Interviewer: The target is a bacterial thioredoxin-dependent peroxiredoxin: MSELREGDTAPAISLPRDGGSTVILADLRGPVVVYFYPRDDTPGCTTEAIGFTDQLAAFAASGATILGVSKDTVTKHEKFIAKHDLKIALLSDADGDVCERYGVWGEKKMYGKVFMGIERTTFLINDGKIAKIWRKVKVPGHVDDVLDTIRAL

The starting minibinder has 77 residues: PESEEEKSYNMEELKKLVKKYFEDFMEDFDEEEDGEDDFFLALEDLLEYFFDDFDEYYDYEDIAKVVFEFLEELLES

The predicted pose of the binder on its target:
């Protein structure tokens, strides 16, 4: 399977968000940040989500929508949002295959245990095409880098 | 080898931090919705968090050792 590249058409997204409504990528206008993260309410994932929340007004001023995606359920997303006062949309791929189609879902190994998980990856989608990919994201500084990239469009 | 001795005095602090962050995660762990994969995802994120923030203070081997030992204690049931 070949990896997605900058310039590729972004694979379709139609997933439930916190609150239960469906977010469809093709219906969104302006730049869309789709960030994939391993799991709700872990230290790194929490820091990343808070970072996007803290900069939400700046993203909105650039016309950008922020979507977080994980395999957590809608109910878990709602708890995560409430616990940390998050302001971004969190999409549940628990019953979907978006993570797979974006190439971020795979086998992980820790201490001899094999488990499935998401590699922390962010896509900037502009006009339905992937404008930038951040793979194996390290959270410190990432949100600012995404915002800077959007501002340079 | 020399690198093993430089940071040993901080291992108890690292153990306390690993335990604290994992316990915070476990407060919301739901056996009906969360499986074994969710548990290991949380540990992976904890490792990445420590490597990103504490890399200057601890060697990778020390961080891995503490998390490794913590995992062994949790999986022995």
């Amino acid at each position: 399977m070949s990896e997605l590249r900058e310039g590729d058409t972004a694979p379709a997204i139609s997933l439930p968000r916190d609150g239960g409504s469906t977010v469809i990528l093709a219906d969104l206008r302006g730049p869309v940040v789709v960030y994939f993260y391993p799991r709700d309410d872990t230290p790194g994932c929490t820091t990343e989500a808070i970072g996007f929340t803290d900069q939400l007004a700046a993203f909105a001023a650039s016309g950008a929508t922020i979507l977080g995606v994980s395999k957590d359920t809608v109910t878990k997303h709602e708890k995560f949002i409430a616990k940390h006062d998050l302001k971004i949309a969190l999409l549940s791929d628990a019953d979907g295959d978006v993570c797979e189609r974006y190439g971020v879902w795979g086998e992980k190994k820790m201490y001899g245990k094999v488990f499935m998980g998401i590699e922390r990856t962010t896509f900037l989608i502009n006009d339905g095409k992937i404008a930038k990919i951040w793979r194996k994201v390290k959270v410190p500084g990432h949100v600012d880098d995404v915002l800077d990239t959007i501002r340079a469009l | 080898p020399e690198s093993e001795e430089e940071k040993s005095y901080n291992m108890e602090e690292l153990k306390k931090l690993v335990k604290k962050y994992f316990e915070d995660f476990m407060e919301d762990f739901d056996e009906e919705e969360d499986g074994e994969d969710d548990f290991f995802l949380a540990l992976e994120d904890l490792l990445e968090y420590f490597f990103d923030d504490f890399d200057e203070y601890y060697d990778y081997e020390d961080i891995a050792k503490v998390v490794f030992e913590f995992l062994e204690e949790l999986l022995e049931s």

What is the site like?

Designer: It is largely loops and strand. One target stretch runs from Pro38 to Thr47, another from Lys108 to Gly117, with Lys76, Lys83, Arg120 and Pro140 also at the site. Every structure and binding effect here is computed, not measured.

Interviewer: What does L46V/L47F/Y49L do in the binder's third helix?

Designer: The predicted effect is neutral. Neither the start nor this mutant can be placed reliably on the target, so there are no contacts to interpret. The start remains the current lead.

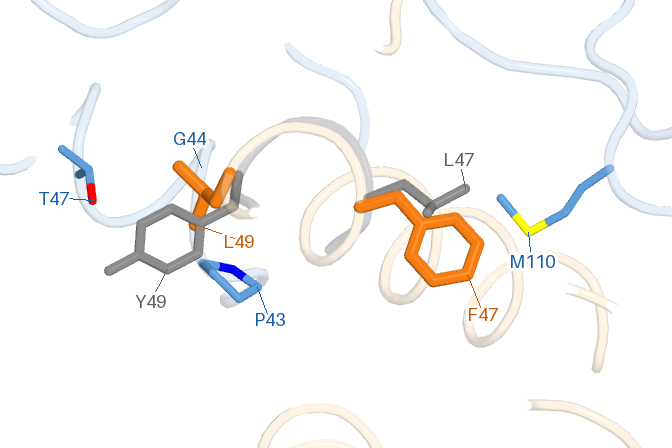
Y49L and L47F, old side chains gray and new ones orange, with target Pro43, Gly44, Thr47 and Met110 in blue. Here and below, any dashes link polar atoms that lie close in one sampled model; the text counts only contacts that most of the models share.

Interviewer: And D38E/D45E/E48Q, in the same helix?

Designer: Predicted binding is about unchanged. Contacts do appear: binder Glu38 forms a salt bridge with target Arg39, and Glu45 with target Arg120, which Gln48 only grazes. They bring no clear advantage, so the swaps are dropped.

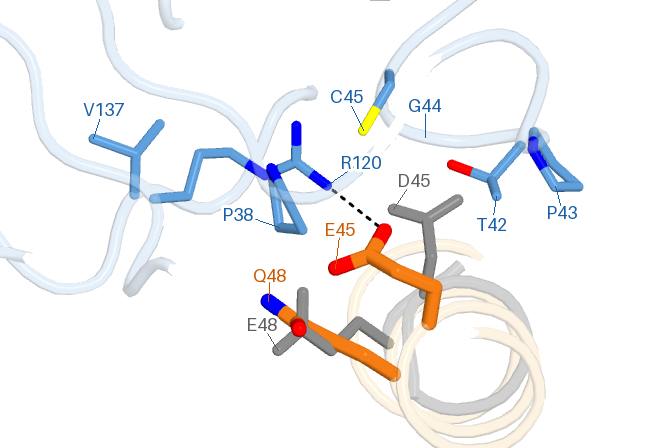
D45E and E48Q, with target Pro38, Thr42, Cys45, Arg120 and Val137.

Interviewer: What about F39Y/Y49F/F68K?

Designer: This is a better predicted binder and becomes the current lead. In helix 3, Phe49 rests on target Pro43 and Gly44, a surface that may suit a ring without a hydroxyl. In helix 4, Lys68 lies against target Tyr111. Binder Tyr39 makes no lasting contact, and no single swap can be credited.

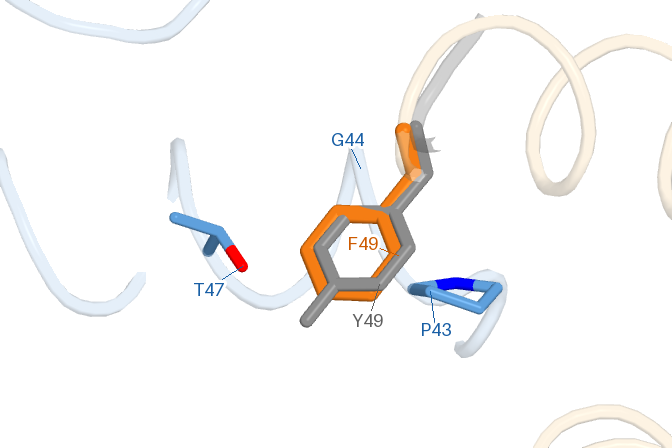
Y49F, with target Pro43, Gly44 and Thr47.

Interviewer: How does E44R/L46I fare in helix 3?

Designer: It is a much poorer predicted binder, with no dependable placement. In the current lead, Glu44 pairs with target Lys108, and Leu46 touches target Pro43. Arginine would put a positive charge beside that lysine, a plausible cause. Neither swap is kept.

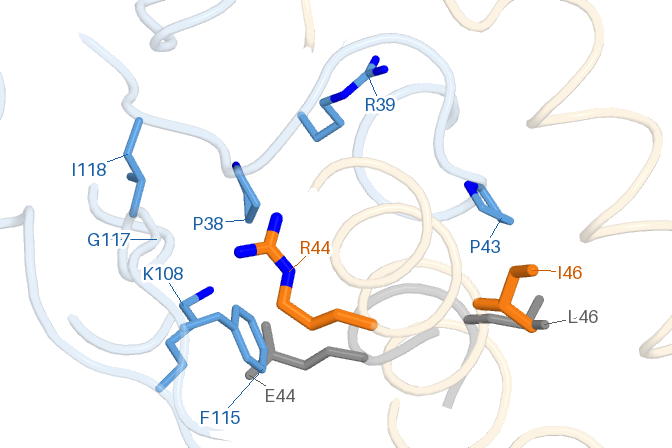
E44R and L46I overlaid on the earlier pose, with target Arg39, Pro43, Lys108 and Phe115.

Interviewer: And F40M/L71A, in helices 3 and 4?

Designer: The predicted effect is strongly positive, making this the current lead. Met40 meets target Met110, Lys113 and Phe115, as phenylalanine did, and Ala71 keeps leucine's contact with target Tyr111. Binder Leu47 largely takes over from Leu43 against target Met110, while binder Asp37 loses its salt bridge to target Lys113. A flexible chain and a smaller one may together let the helices settle more comfortably.

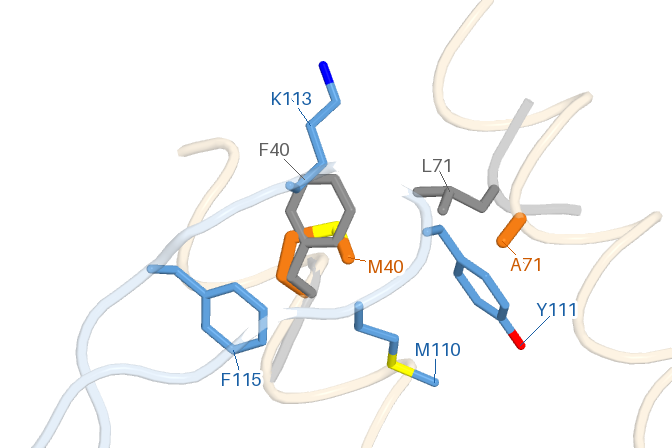
F40M and L71A, with target Met110, Tyr111, Lys113 and Phe115.

Interviewer: What happens with D37N/D53K?

Designer: That mutant is a far poorer predicted binder and is set aside. In helix 3, Asp37 lies against target Phe115, and Asp53 brushes target Pro140; after the swaps, the placement is uncertain. Losing negative charge near a site rich in lysine and arginine may matter, but the local contacts don't explain it.

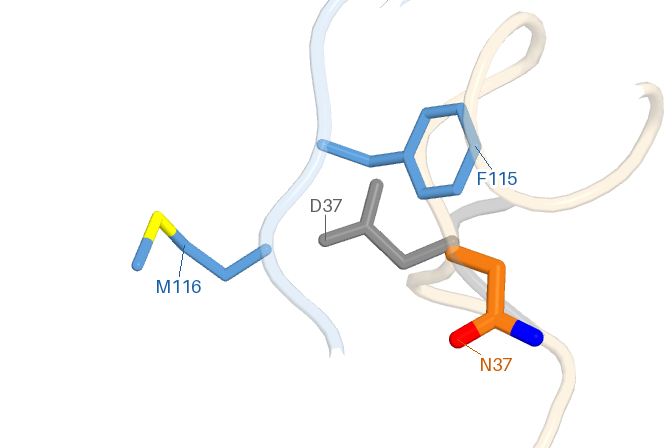
D37N overlaid on the earlier pose, with target Phe115 and Met116.

Interviewer: And F49I/D52S, also in helix 3?

Designer: The predicted effect is strongly negative, so the current lead stays. Its Phe49 covers target Pro43 and Gly44, and its Asp52 meets target Pro140. The mutant finds no clear position, perhaps because the smaller side chains cover those patches less well.

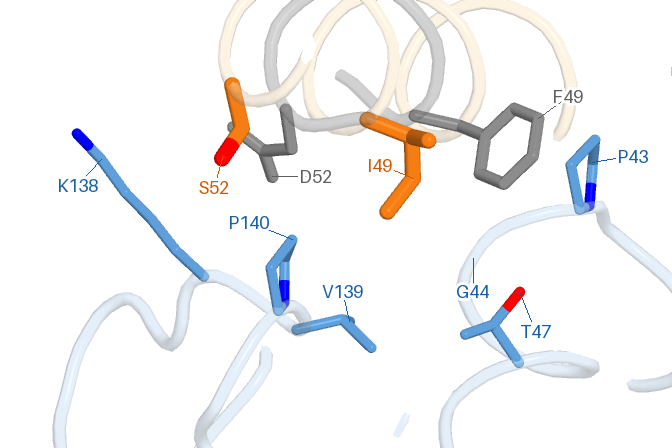
F49I and D52S, with target Pro43, Gly44, Lys138 and Pro140.

Interviewer: What of D28A/D45E, in helices 2 and 3?

Designer: A much poorer predicted binder results, and it is dropped. Ala28 removes a like charge near target Asp41, which should be welcome. But binder Asp45 hydrogen-bonds to target Thr42 and the Gly44 backbone while pairing with Arg120. Glu45 keeps the salt bridge and loses those hydrogen bonds, suggesting that it is too long. Binder Glu33 also loses its bridge to target Lys76.

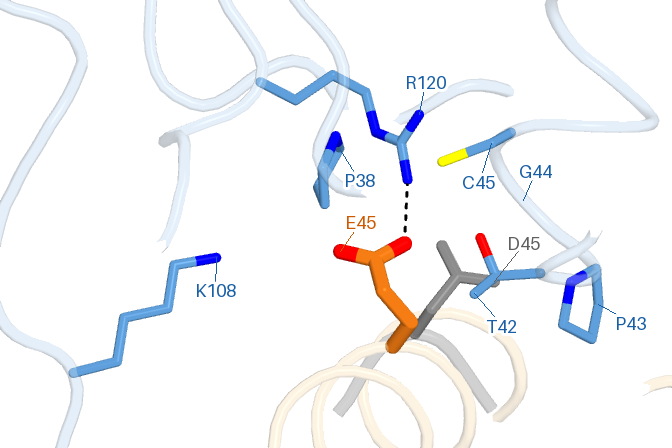
D45E, with target Pro38, Thr42, Gly44 and Arg120.

Interviewer: How about D34W/L43I?

Designer: Its predicted effect is large and negative, and neither swap stays. Asp34, in a binder loop, bridges target Arg39 and Lys76, while Leu43 in helix 3 only skims target Met110. A bulky, neutral tryptophan cannot replace those charge pairs, which may be why the mutant has no settled placement.

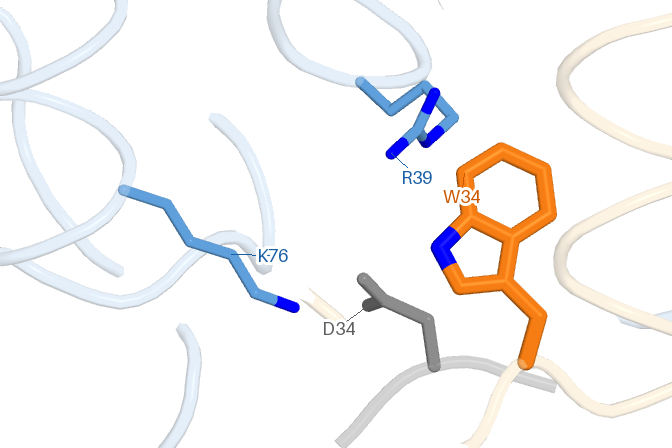
D34W, with target Arg39 and Lys76.

Interviewer: And E12K/D38Q/D52N?

Designer: This is a far poorer predicted binder, so the current lead holds. In helix 3, Gln38 trades a salt bridge with target Arg39 for a hydrogen bond, while Asn52 still touches target Pro140. Position 12 in helix 2 has no persistent contact either way. Every swap makes the binder less negative, possibly reducing its attraction to this site.

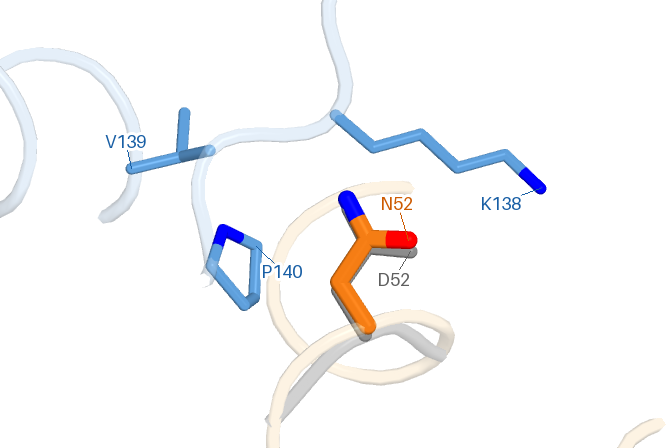
D52N, with target Lys138, Val139 and Pro140.

Interviewer: What does Y21F/E44P do?

Designer: It has a strongly negative predicted effect and is discarded. Tyr21 in helix 2 sits against target Pro43, and binder Glu44 engages target Lys108 and Met110. The mutant cannot be placed with confidence. Proline removes the charge and may distort helix 3, though the missing tyrosine hydroxyl could also contribute.

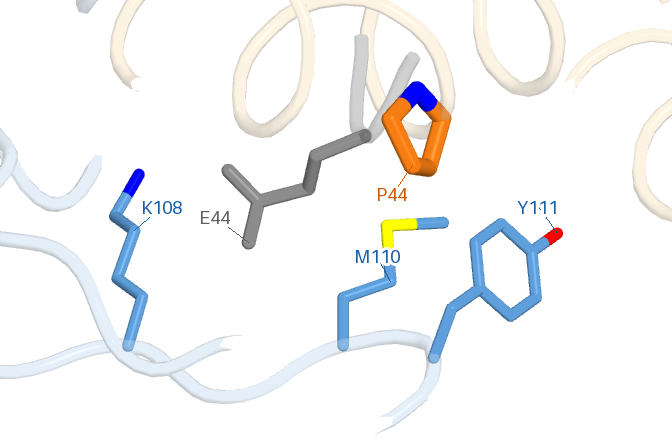
E44P overlaid on the earlier pose, with target Lys108, Met110 and Tyr111.

Interviewer: And D28S/L46I?

Designer: The predicted effect is positive, and this becomes the current lead. In helix 2, Ser28 replaces a likely repulsion from target Asp41 with a hydrogen bond. In helix 3, Ile46 sits more fully on target Pro43 than leucine did. Binder Asp52 and Val67 gain contacts with target Lys138 and Tyr111, respectively. Either swap could be responsible, but L46I's presence here points toward E44R as the trouble in their earlier pairing.

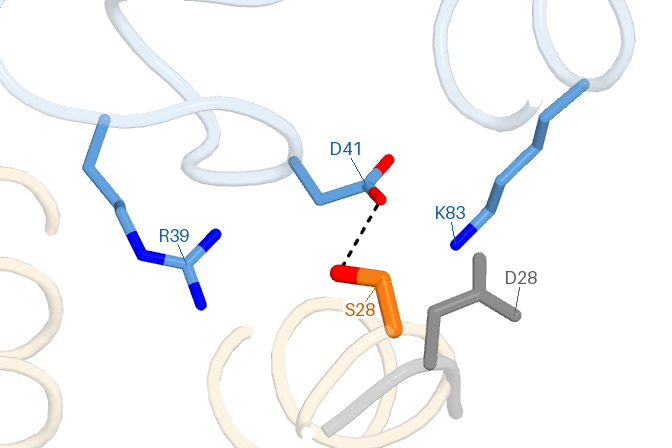
D28S, with target Arg39, Asp41 and Lys83.

Interviewer: What about D34E/D37N, where the loop meets helix 3?

Designer: It makes a much poorer predicted binder and isn't kept. Glu34 holds the bridge to target Arg39 but loses Lys76, and binder Glu27 and Glu33 lose theirs to target Lys83 and Lys76. Asn37 gains a hydrogen bond to the target's Met116 backbone, apparently too little compensation.

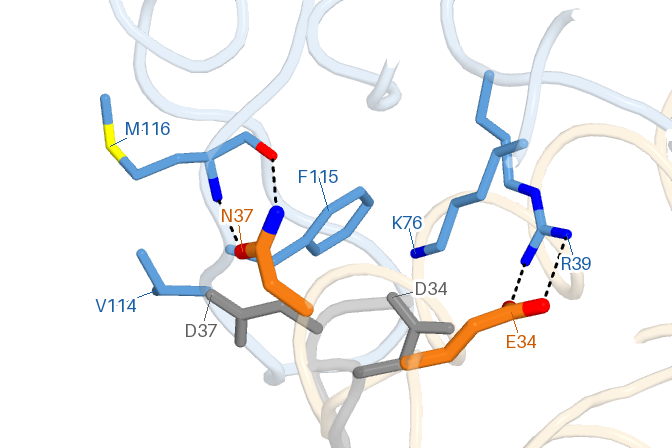
D37N and D34E, with target Arg39, Lys76, Phe115 and Met116.

Interviewer: And D34E/D37N/E44F?

Designer: Against the current lead, the predicted effect is again strongly negative, so it goes too. Phe44 lies on target Lys108, Met110 and Phe115 but cannot form glutamate's salt bridge, and Asn37 has no stable partner. Here Glu34 reaches both target Arg39 and Lys76, so its lost bridge cannot explain both mutants.

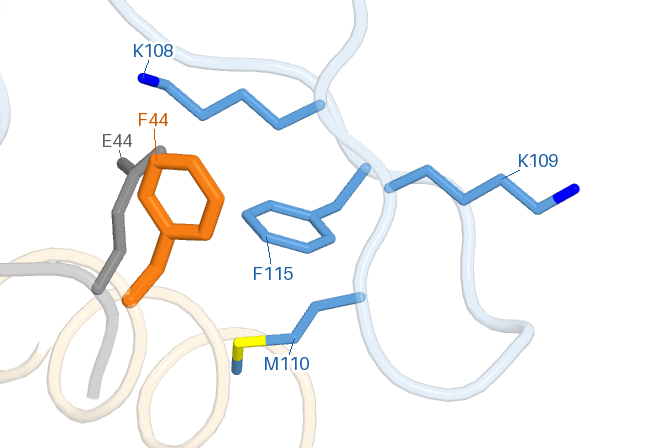
E44F, with target Lys108, Met110 and Phe115.

Interviewer: How does D37N/D38Q fare?

Designer: It is a far poorer predicted binder and is left behind. Asn37 hydrogen-bonds to the target's Met116 backbone, and Gln38 to target Arg39, but the Arg39 salt bridge from position 38 goes, as does binder Ser28's bond to target Asp41. Neutral amides seem weak substitutes for these acids. D37N recurs in poorer predicted binders, though never alone.

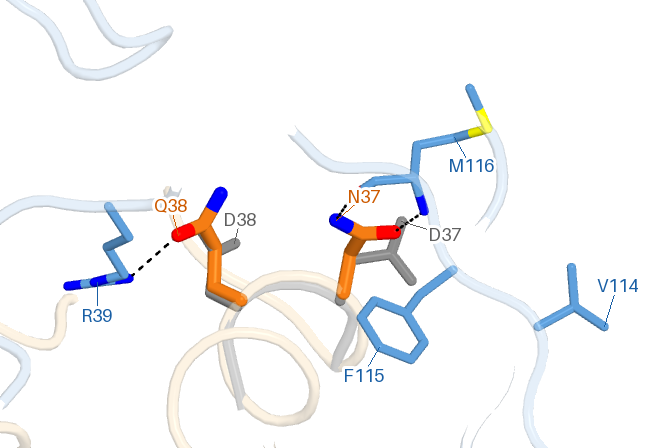
D37N and D38Q, with target Arg39, Phe115 and Met116.

Interviewer: And M40F/D45L, in helix 3?

Designer: The predicted effect is sharply negative, and the current lead stands. Phe40 touches the same target residues as methionine. Leu45 meets target Pro38 and Thr42 but gives up aspartate's hydrogen bonds and its bridge to target Arg120. A hydrocarbon probably suits that polar spot badly, although restoring Phe40 may also cost something.

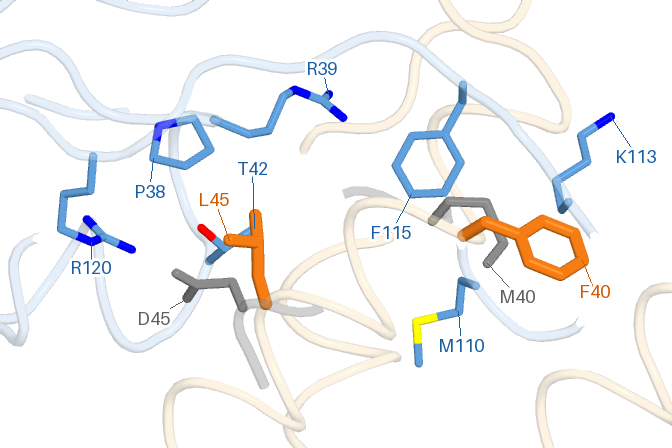
D45L and M40F, with target Thr42, Met110, Phe115 and Arg120.

Interviewer: Which design comes out best overall?

Designer: The one carrying D28S/F39Y/F40M/L46I/Y49F/F68K/L71A, a far better predicted binder than the start, with a confidently modelled interface: PESEEEKSYNMEELKKLVKKYFEDFMESFDEEEDGEDDYMLALEDILEFFFDDFDEYYDYEDIAKVVKEFAEELLES

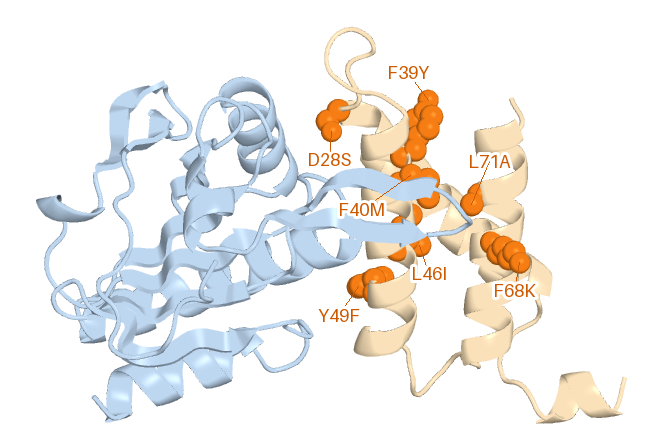
The final complex, target pale blue and binder pale orange, with side chains that differ from the start as orange spheres.

Interviewer: So what does this target want from a binder?

Designer: The predictions favor acids along helix 3 and the preceding loop, facing the target's positive charges. Binder Glu33 and Asp34 pair with target Lys76, Asp34 and Asp38 with target Arg39, and Glu44 with target Lys108. At binder position 45, they favor a short aspartate that links target Thr42, Gly44 and Arg120. Opposite the target's acidic Asp41, the preference shifts to a small hydrogen-bonding residue, Ser28.

Nonpolar contacts complete the modelled interface. Binder Tyr21, Ile46 and Phe49 gather around target Pro43, flexible Met40 meets target Met110 and Phe115, and Val67, Lys68 and small Ala71 lie against target Tyr111.

The predictions disfavor neutralizing or reversing the salt-bridging acids, lengthening Asp34 or Asp45 once their contacts are established, and putting proline in helix 3. Since the swaps all come in groups, each single-position preference remains an inference.